# Fitting a nanobody to an ASCH domain-containing protein

A protein surface that mixes charged and nonpolar groups poses a chemical problem. A binder must displace water from it, yet every polar group it buries needs a new partner. Here the target is an ASCH domain-containing protein, and the binder is a 116-residue nanobody whose framework carries the loops CDR1, CDR2 and CDR3. All structures and outcomes are computed predictions, untested by experiment.

Target sequence: METLPKFALSIRQPWAWCIVNLGKDIENRDWPTRFRGPVCIHASKGVTRDEYEDCLATVHAISRTRPFPQGGVFPERDELQRGGIVATAEIVNCVDSSSSPWFFGRYGFVLRNVQPVKFIPVKGALSFFEWRKNLVEAGP

Starting binder: QLQLVESGGGLVQAGGSMRLSCAASGSVKNAFMGWHRQAPGKQRELVAAIVNERTYYDDSVKGRFTISRDNTKNTVYLQMNSLKVEDTAVYYCARIDFPGTGERYWGQGTQVTVSS

Predicted structure:
Amino acid sequence: METLPKFALSIRQPWAWCIVNLGKDIENRDWPTRFRGPVCIHASKGVTRDEYEDCLATVHAISRTRPFPQGGVFPERDELQRGGIVATAEIVNCVDSSSSPWFFGRYGFVLRNVQPVKFIPVKGALSFFEWRKNLVEAGP
Amino acid sequence: QLQLVESGGGLVQAGGSMRLSCAASGSVKNAFMGWHRQAPGKQRELVAAIVNERTYYDDSVKGRFTISRDNTKNTVYLQMNSLKVEDTAVYYCARIDFPGTGERYWGQGTQVTVSS
Repeated sequence: METLPKFALSIRQPWAWCIVNLGKDIENRDWPTRFRGPVCIHASKGVTRDEYEDCLATVHAISRTRPFPQGGVFPERDELQRGGIVATAEIVNCVDSSSSPWFFGRYGFVLRNVQPVKFIPVKGALSFFEWRKNLVEAGP
Repeated sequence: QLQLVESGGGLVQAGGSMRLSCAASGSVKNAFMGWHRQAPGKQRELVAAIVNERTYYDDSVKGRFTISRDNTKNTVYLQMNSLKVEDTAVYYCARIDFPGTGERYWGQGTQVTVSS
């Protein structure tokens, strides 16, 4: 049986949701990486009203020129999965320029092959981290 | 440290026009730049944003407000036309270097008062 990738990357909501559901193919950072290959997408625990609004504005701005095909509704803030692994992806590049509408950082980690997974509660950490060391124990 | 300074607010009659400016101490290129407003007794709300080369407007201002950016002056503008009394608020410029791990920066705000 194939196991999940060893390393995870924490991504704030709703941006992690956009990776899974809207084809967001860039993770923006102010630092570069040589990391390549499979990675777990970890949705960070916190989300503020301002962060939620920024993401919604971005989605609306993109949708004017690239309508998203699904008829679904952008989730409410309290409907977002947070504090755990939500997907796997592949980091295939790190760029300092891109034509992607999702690129607006100093560096962009290019994502491919995004696959949703059953939620796994995990404490986040900085950078790429070994997520199995950060598992959140379930109650009885 | 990045600083944002708003200007251009003041008193205007309903139906009038006003342009707000947000001068940044660093580059605004490729950044998320937005205008928020907070009316008395209300929560701060996002009014307009420019994300790369794309714009967003709240439904209450669409067609009346235009956000724009001058990368050579590191400045973001909000052109407000057909102003209504309901547009009375303190207007704040905001910047995010990411989304991701970047910081959010706010200006101190500029008062816009629309009289009938």

Residues are numbered sequentially along each chain, not by an antibody scheme. Mutations always belong to the binder. Each variant is made from, and compared with, the current lead, meaning the best design so far. The starting design has no reliably predicted position on the target.

## CDR3 and its neighbouring loops

Q: Is the Pro99Leu variant a better binder than the current lead?

A: No, it is predicted to be a poorer one. Leucine replaces a rigid ring in CDR3 with a larger, mobile side chain. Neither design docks reliably, so contacts cannot explain the decline.

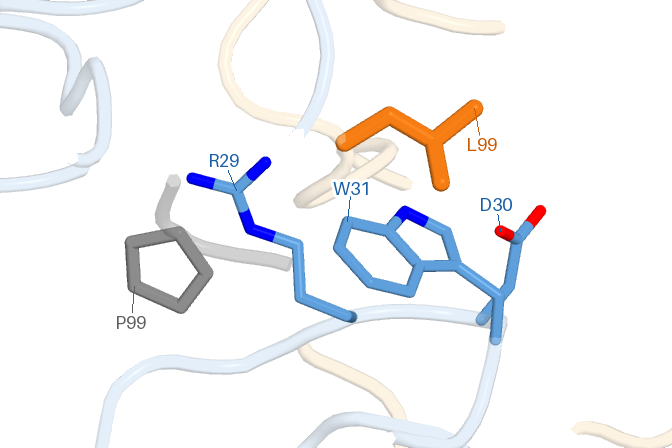
Pro99Leu near target Arg29, Asp30 and Trp31, with the old binder laid onto the new pose, the old side chain gray, the new one orange and target residues blue. Here and below, any dashes link polar atoms that lie close in one sampled model; the discussion ignores those that don't recur across predictions.

Q: With Arg54His, is binding tightened or loosened?

A: Loosened, by the look of the prediction. A long, positive CDR2 side chain becomes a shorter, mostly neutral ring. The binder's placement stays uncertain, and the starting design is kept.

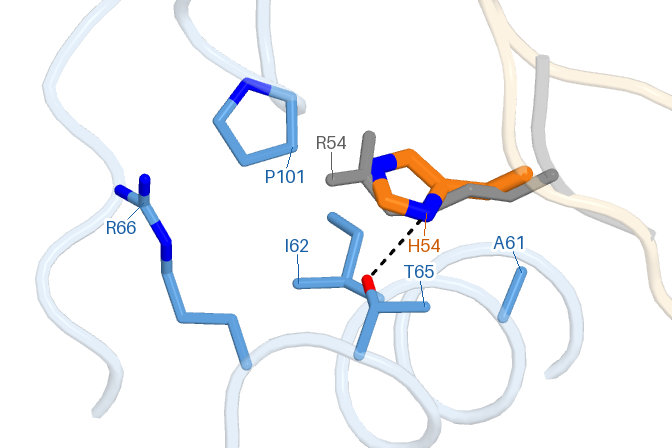
Arg54His beside target Ala61, Ile62, Thr65 and Pro101.

Q: Is Thr101Leu an upgrade?

A: No, a predicted downgrade. This CDR3 position loses a hydroxyl and gains aliphatic bulk, but there is no trustworthy complex to show why that hurts.

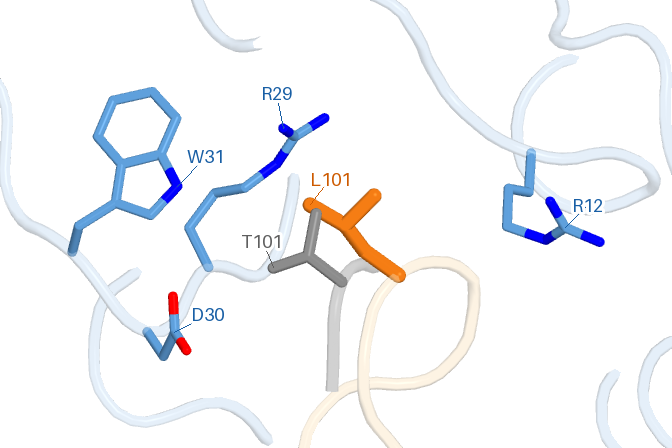
Thr101Leu with target Arg12, Arg29, Asp30 and Trp31.

Q: Is Asn30Asp/Tyr56Val affinity-enhancing, affinity-reducing or affinity-neutral?

A: Affinity-reducing, as computed. CDR1 gains a negative charge while CDR2 loses an aromatic ring. The changes come together and docking remains unresolved, so neither can be singled out. The starting design is still the current lead.

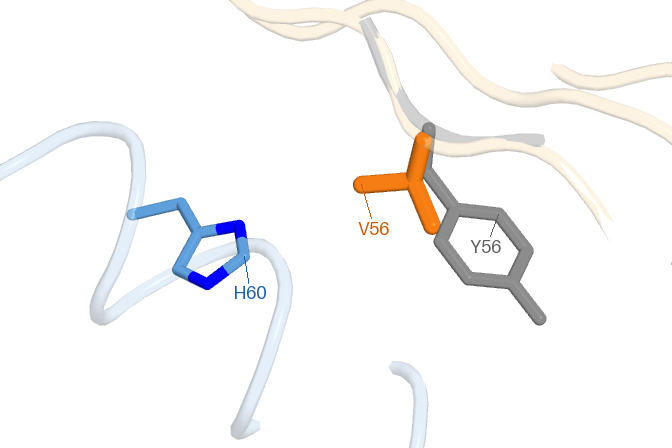
Tyr56Val near target His60, with the old binder laid onto the new pose.

Q: Does Thr101Tyr help or hurt?

A: It helps predicted binding greatly, and this variant becomes the current lead. The previously unplaced binder now has a well-defined pose, with Tyr101 of CDR3 resting against target Arg29. Aromatic rings pair well with arginine's flat, charged end. Since leucine fares poorly here, the benefit probably comes from tyrosine's ring or hydroxyl rather than bulk alone.

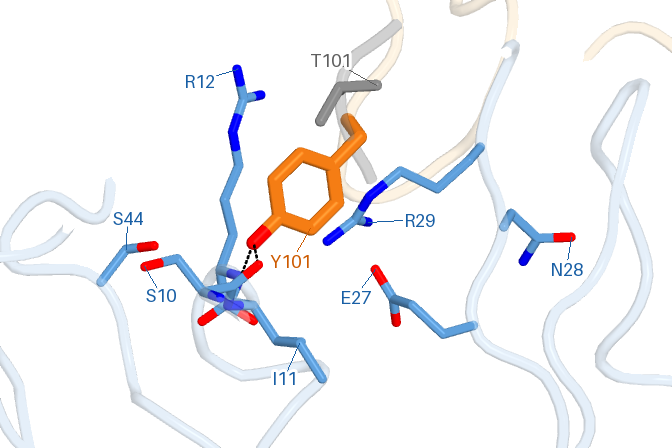
Thr101Tyr among target Ile11, Arg12, Glu27, Asn28 and Arg29.

Q: Is binding lost, preserved or gained with Pro99Gly?

A: Predicted binding declines sharply. In the current lead, binder Pro99 nestles against target Trp15 and Phe104, whereas with glycine the binder has no dependable placement. Proline plausibly supplies both a nonpolar surface for those rings and a brace for CDR3, and it is retained.

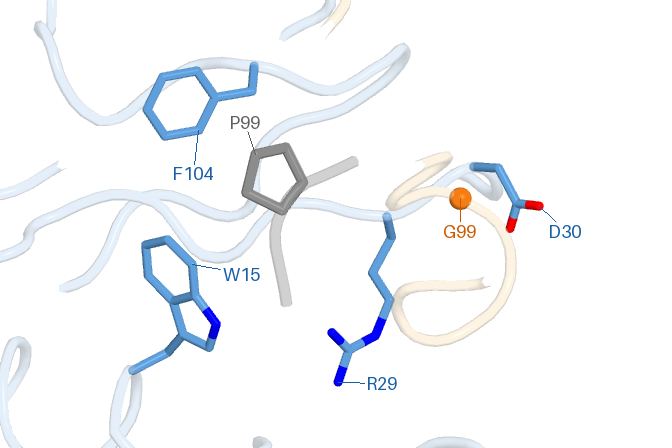
Pro99Gly laid onto the earlier design's pose, near target Trp15, Arg29, Asp30 and Phe104.

## The target helix and the loops facing it

Q: Does the Phe32Tyr/Arg54Ile variant bind better than the current lead?

A: No, it is expected to bind more poorly. Binder residue 32, in CDR1, still touches target Asp54, and binder residue 54 still touches target Ala61. The backbones of binder Thr55 and Gly102 even gain hydrogen bonds to target Arg64 and Arg12, respectively. These contacts do not account for the decline, and both mutations are dropped.

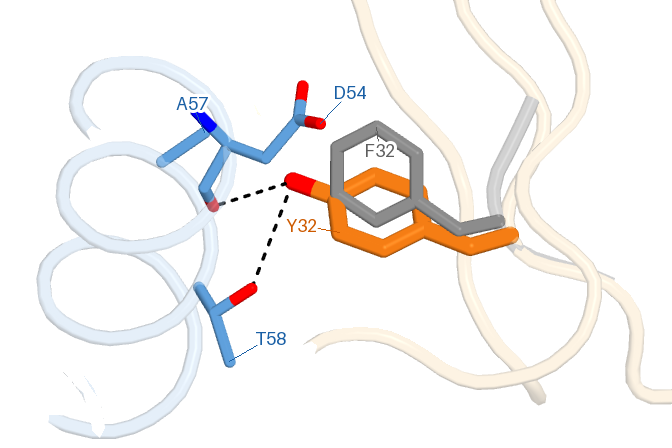
Phe32Tyr beside target Asp54, Ala57 and Thr58.

Q: With Ile96Arg, is binding tightened or loosened?

A: Greatly tightened, according to the prediction, so Arg96 joins Tyr101 in the current lead. Isoleucine at this CDR3 position merely leans on target Asp54, while arginine forms salt bridges with target Glu51 and Asp54. Pairing with these acids appears to outweigh the nearby positive charge of target Arg12.

Elsewhere, binder Phe32 gains contact with target Ala57, and the backbone of binder Gly102 hydrogen-bonds to target Arg12. Binder Arg44 and Arg104 both let go of target Asp50.

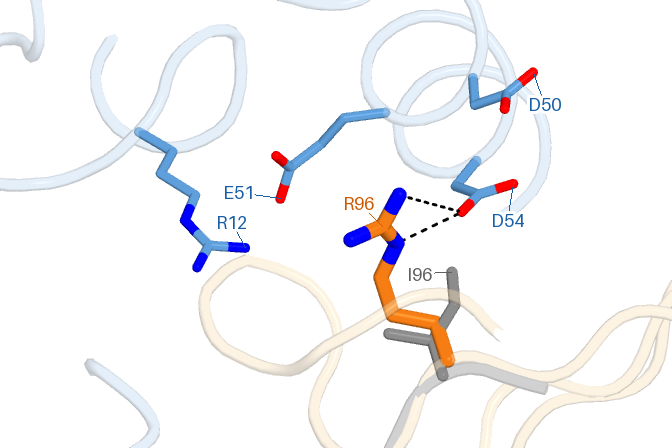
Ile96Arg with target Arg12, Asp50, Glu51 and Asp54.

Q: With binder Arg96 in place, is Pro99Gly an upgrade?

A: No, a large predicted downgrade. Proline's packing against target Trp15 and Phe104 gives way to a hydrogen bond from the glycine backbone to target Asp30, and the pose shifts. Binder Phe98 leaves that aspartate, while binder Asp97 brings a like charge close to it. Binder Arg96 reaches target Trp15 and binder Arg44 regains its salt bridge with target Asp50, but these apparently cannot replace the proline.

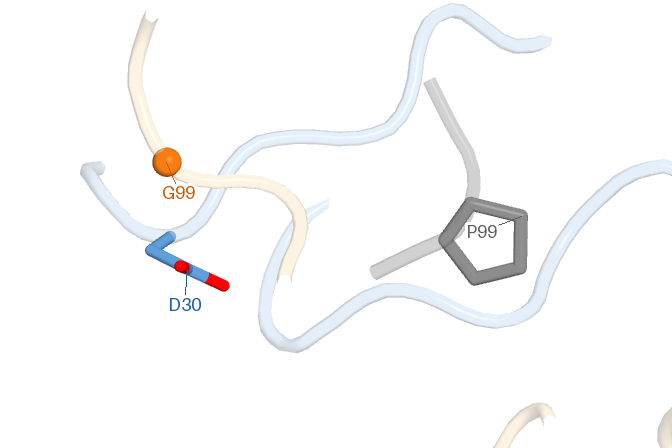
Pro99Gly near target Asp30, with the old binder laid onto the new pose.

Q: Is Tyr56Leu affinity-enhancing, affinity-reducing or affinity-neutral?

A: Strongly affinity-reducing, in the prediction. Tyr56 of CDR2 lies against Ala57 and His60 on the target helix, and with leucine no convincing complex emerges. A broad, flat ring may cover this patch in a way that a branched side chain cannot.

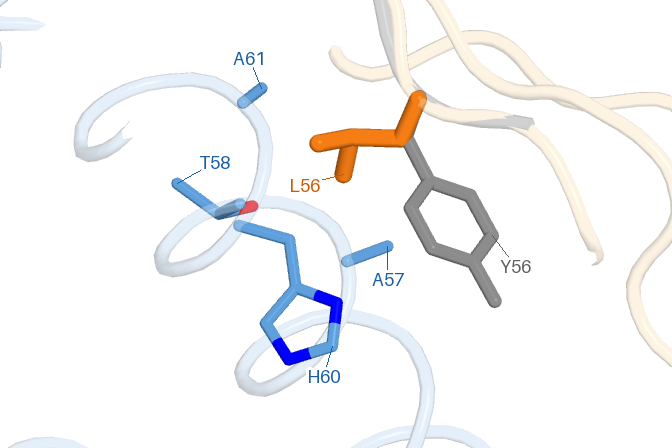
Tyr56Leu laid onto the earlier design's pose, near target Ala57, Thr58, His60 and Ala61.

Q: Does Arg54Met help or hurt?

A: Neither, as predicted binding is about the same. Binder Arg54 contacts target Ala61, Ile62 and Pro101 and hydrogen-bonds to target Thr65. Methionine keeps only the Ala61 and Ile62 contacts, and framework Gln43 loses its packing against target Arg49. Given histidine's poorer showing, a long, flexible chain may matter more here than charge. The current lead keeps arginine.

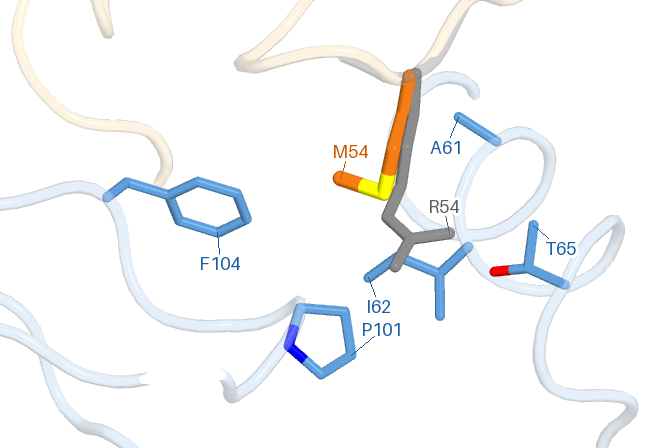
Arg54Met beside target Ala61, Ile62, Thr65 and Pro101.

Q: Is binding lost, preserved or gained with Tyr56Arg?

A: Modelled binding falls steeply. Tyrosine's fit against target Ala57 and His60 again gives way to an uncertain pose. Arginine offers length and hydrogen bonding, and leucine offers nonpolar bulk, yet neither substitutes, which suggests that the aromatic shape matters.

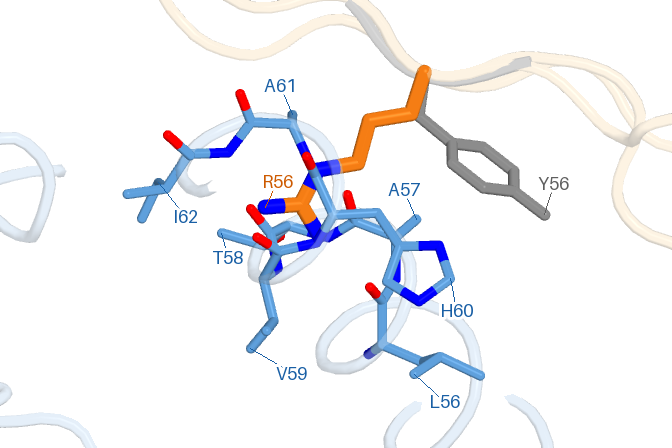
Tyr56Arg laid onto the earlier design's pose, along target Leu56 to Ile62.

## The target's loops and their border with the helix

Q: Is the Gly102Arg variant a better binder than the current lead?

A: No, it is predicted to be far poorer. Gly102 of CDR3 uses its backbone to hydrogen-bond to target Arg12, whereas arginine forms a salt bridge with target Asp30. Binder Arg104 also gains a bridge to target Asp50, but framework Gln43 and Arg44 lose contacts with target Arg49. The new charge pairs seem a poor exchange for the fit that glycine allows.

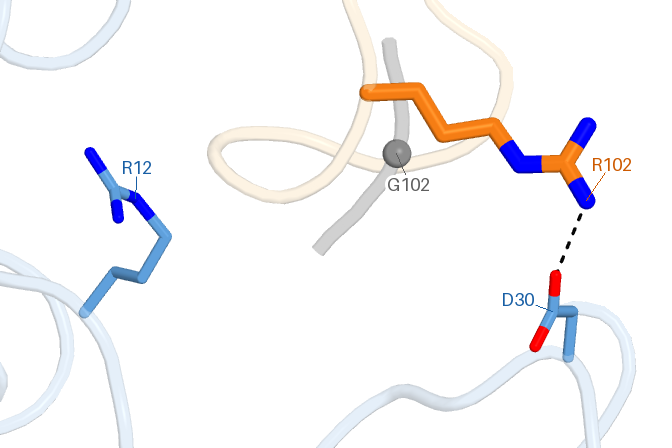
Gly102Arg with target Arg12 and Asp30.

Q: With Phe32Leu/Asn52Gly, is binding tightened or loosened?

A: Loosened, going by the prediction. Binder Phe32 touches target Asp54 and Ala57, but leucine reaches only the aspartate. In CDR2, Asn52 hydrogen-bonds to the backbone of target Phe103, while glycine makes no lasting contact. Binder Phe98 also parts from target Asp30. Either mutation could be responsible, and neither is kept.

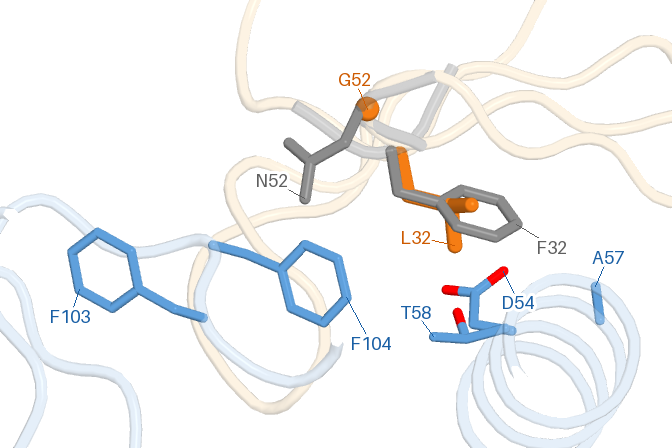
Phe32Leu/Asn52Gly with target Asp54, Ala57, Thr58, Phe103 and Phe104.

Q: Is Gly100Ile an upgrade?

A: No, a severe downgrade in computed binding. Gly100 of CDR3 only grazes target Arg12, Trp15 and Glu51, yet with isoleucine the binder can no longer be placed reliably. There may be no room for a branched side chain, or the loop may need a bend that glycine adopts easily. Light contact need not mean spare space.

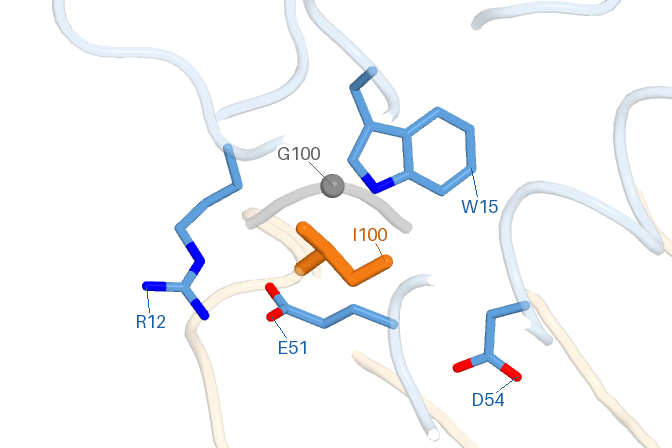
Gly100Ile among target Arg12, Trp15, Glu51 and Asp54.

Q: Is Val51Met/Arg104Lys affinity-enhancing, affinity-reducing or affinity-neutral?

A: Affinity-enhancing, as modelled, and both mutations enter the current lead. In CDR2, Val51 touches only target Phe104, while methionine also reaches Ala57, Thr58 and Ala61 on the target helix. In CDR3, Lys104 preserves arginine's salt bridge with target Asp54.

Binder Asn30 gains a backbone-to-backbone hydrogen bond with target Gly105, and binder Arg44 a salt bridge with target Asp50. Binder Phe32 trades target Ala57 for Phe104, and binder Tyr101 stops packing against target Asp30. Methionine's wider reach is a plausible explanation, but neither mutation is tested alone.

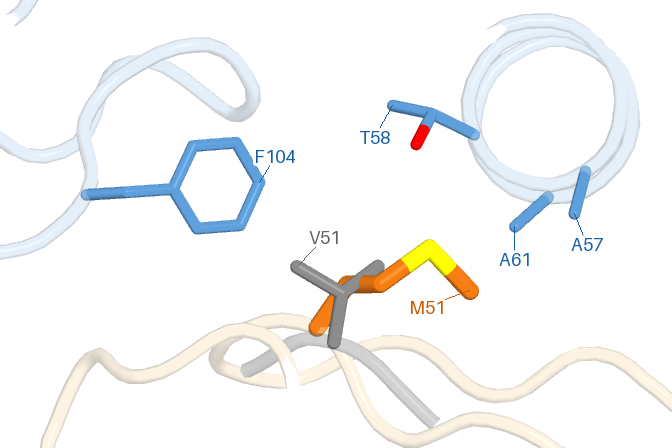
Val51Met with target Ala57, Thr58, Ala61 and Phe104.

Q: Does Met51Trp help or hurt?

A: It hurts predicted binding badly. Tryptophan keeps contact with target Ala61, adds target Ile62 and hydrogen-bonds to the backbone of target Pro101, but gives up target Ala57, Thr58 and Phe104. Binder Asn30 and Asn52 also lose contacts along the target loop from Phe103 to Gly105. The rigid ring is probably too bulky for a space that methionine can bend to fit.

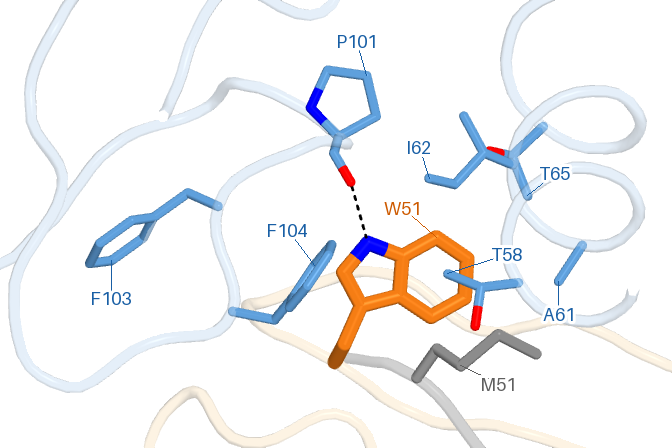
Met51Trp near target Thr58, Ala61, Ile62, Pro101 and Phe104.

## The whole interface

The best design overall is Val51Met/Ile96Arg/Thr101Tyr/Arg104Lys. It is predicted to bind far better than the start, with a confidently modelled interface.

Final binder: QLQLVESGGGLVQAGGSMRLSCAASGSVKNAFMGWHRQAPGKQRELVAAIMNERTYYDDSVKGRFTISRDNTKNTVYLQMNSLKVEDTAVYYCARRDFPGYGEKYWGQGTQVTVSS

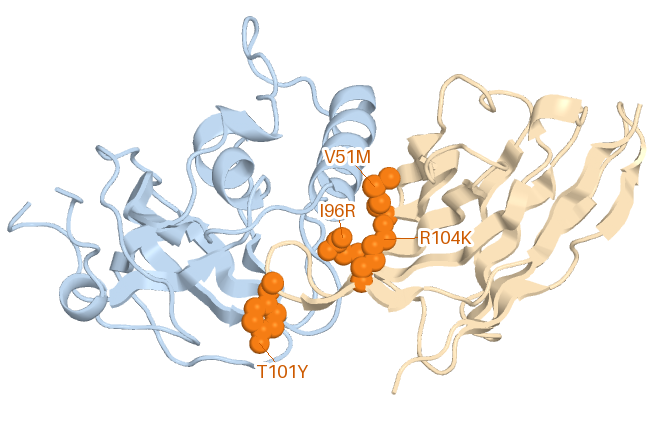
The final complex, with the target pale blue, the binder pale orange and side chains that differ from the start shown as orange spheres.

The predictions favor a CDR3 that combines positive charge with aromatic packing. Binder Arg96 pairs with target Glu51 and Asp54, supported at the aspartate by binder Lys104. Binder Tyr101 lies against target Arg29 and Trp31 and hydrogen-bonds to target Asp30 and Trp31. Around it, the loop does best keeping Pro99 against target Trp15 and Phe104, and Gly100 and Gly102 with their backbones bonded to target Arg12.

Along the target helix, the predictions favor tyrosine at binder position 56 and a long, flexible arginine or methionine at 54. Binder Met51, Phe32 and Asn52 gather around target Phe104, although much of their support comes from paired mutations.

On the binder, the predictions argue against replacing Pro99 or Tyr56, putting large side chains at 100 or 102, and placing tryptophan at 51. They also caution against adding a salt bridge or hydrogen bond at the expense of the surrounding fit.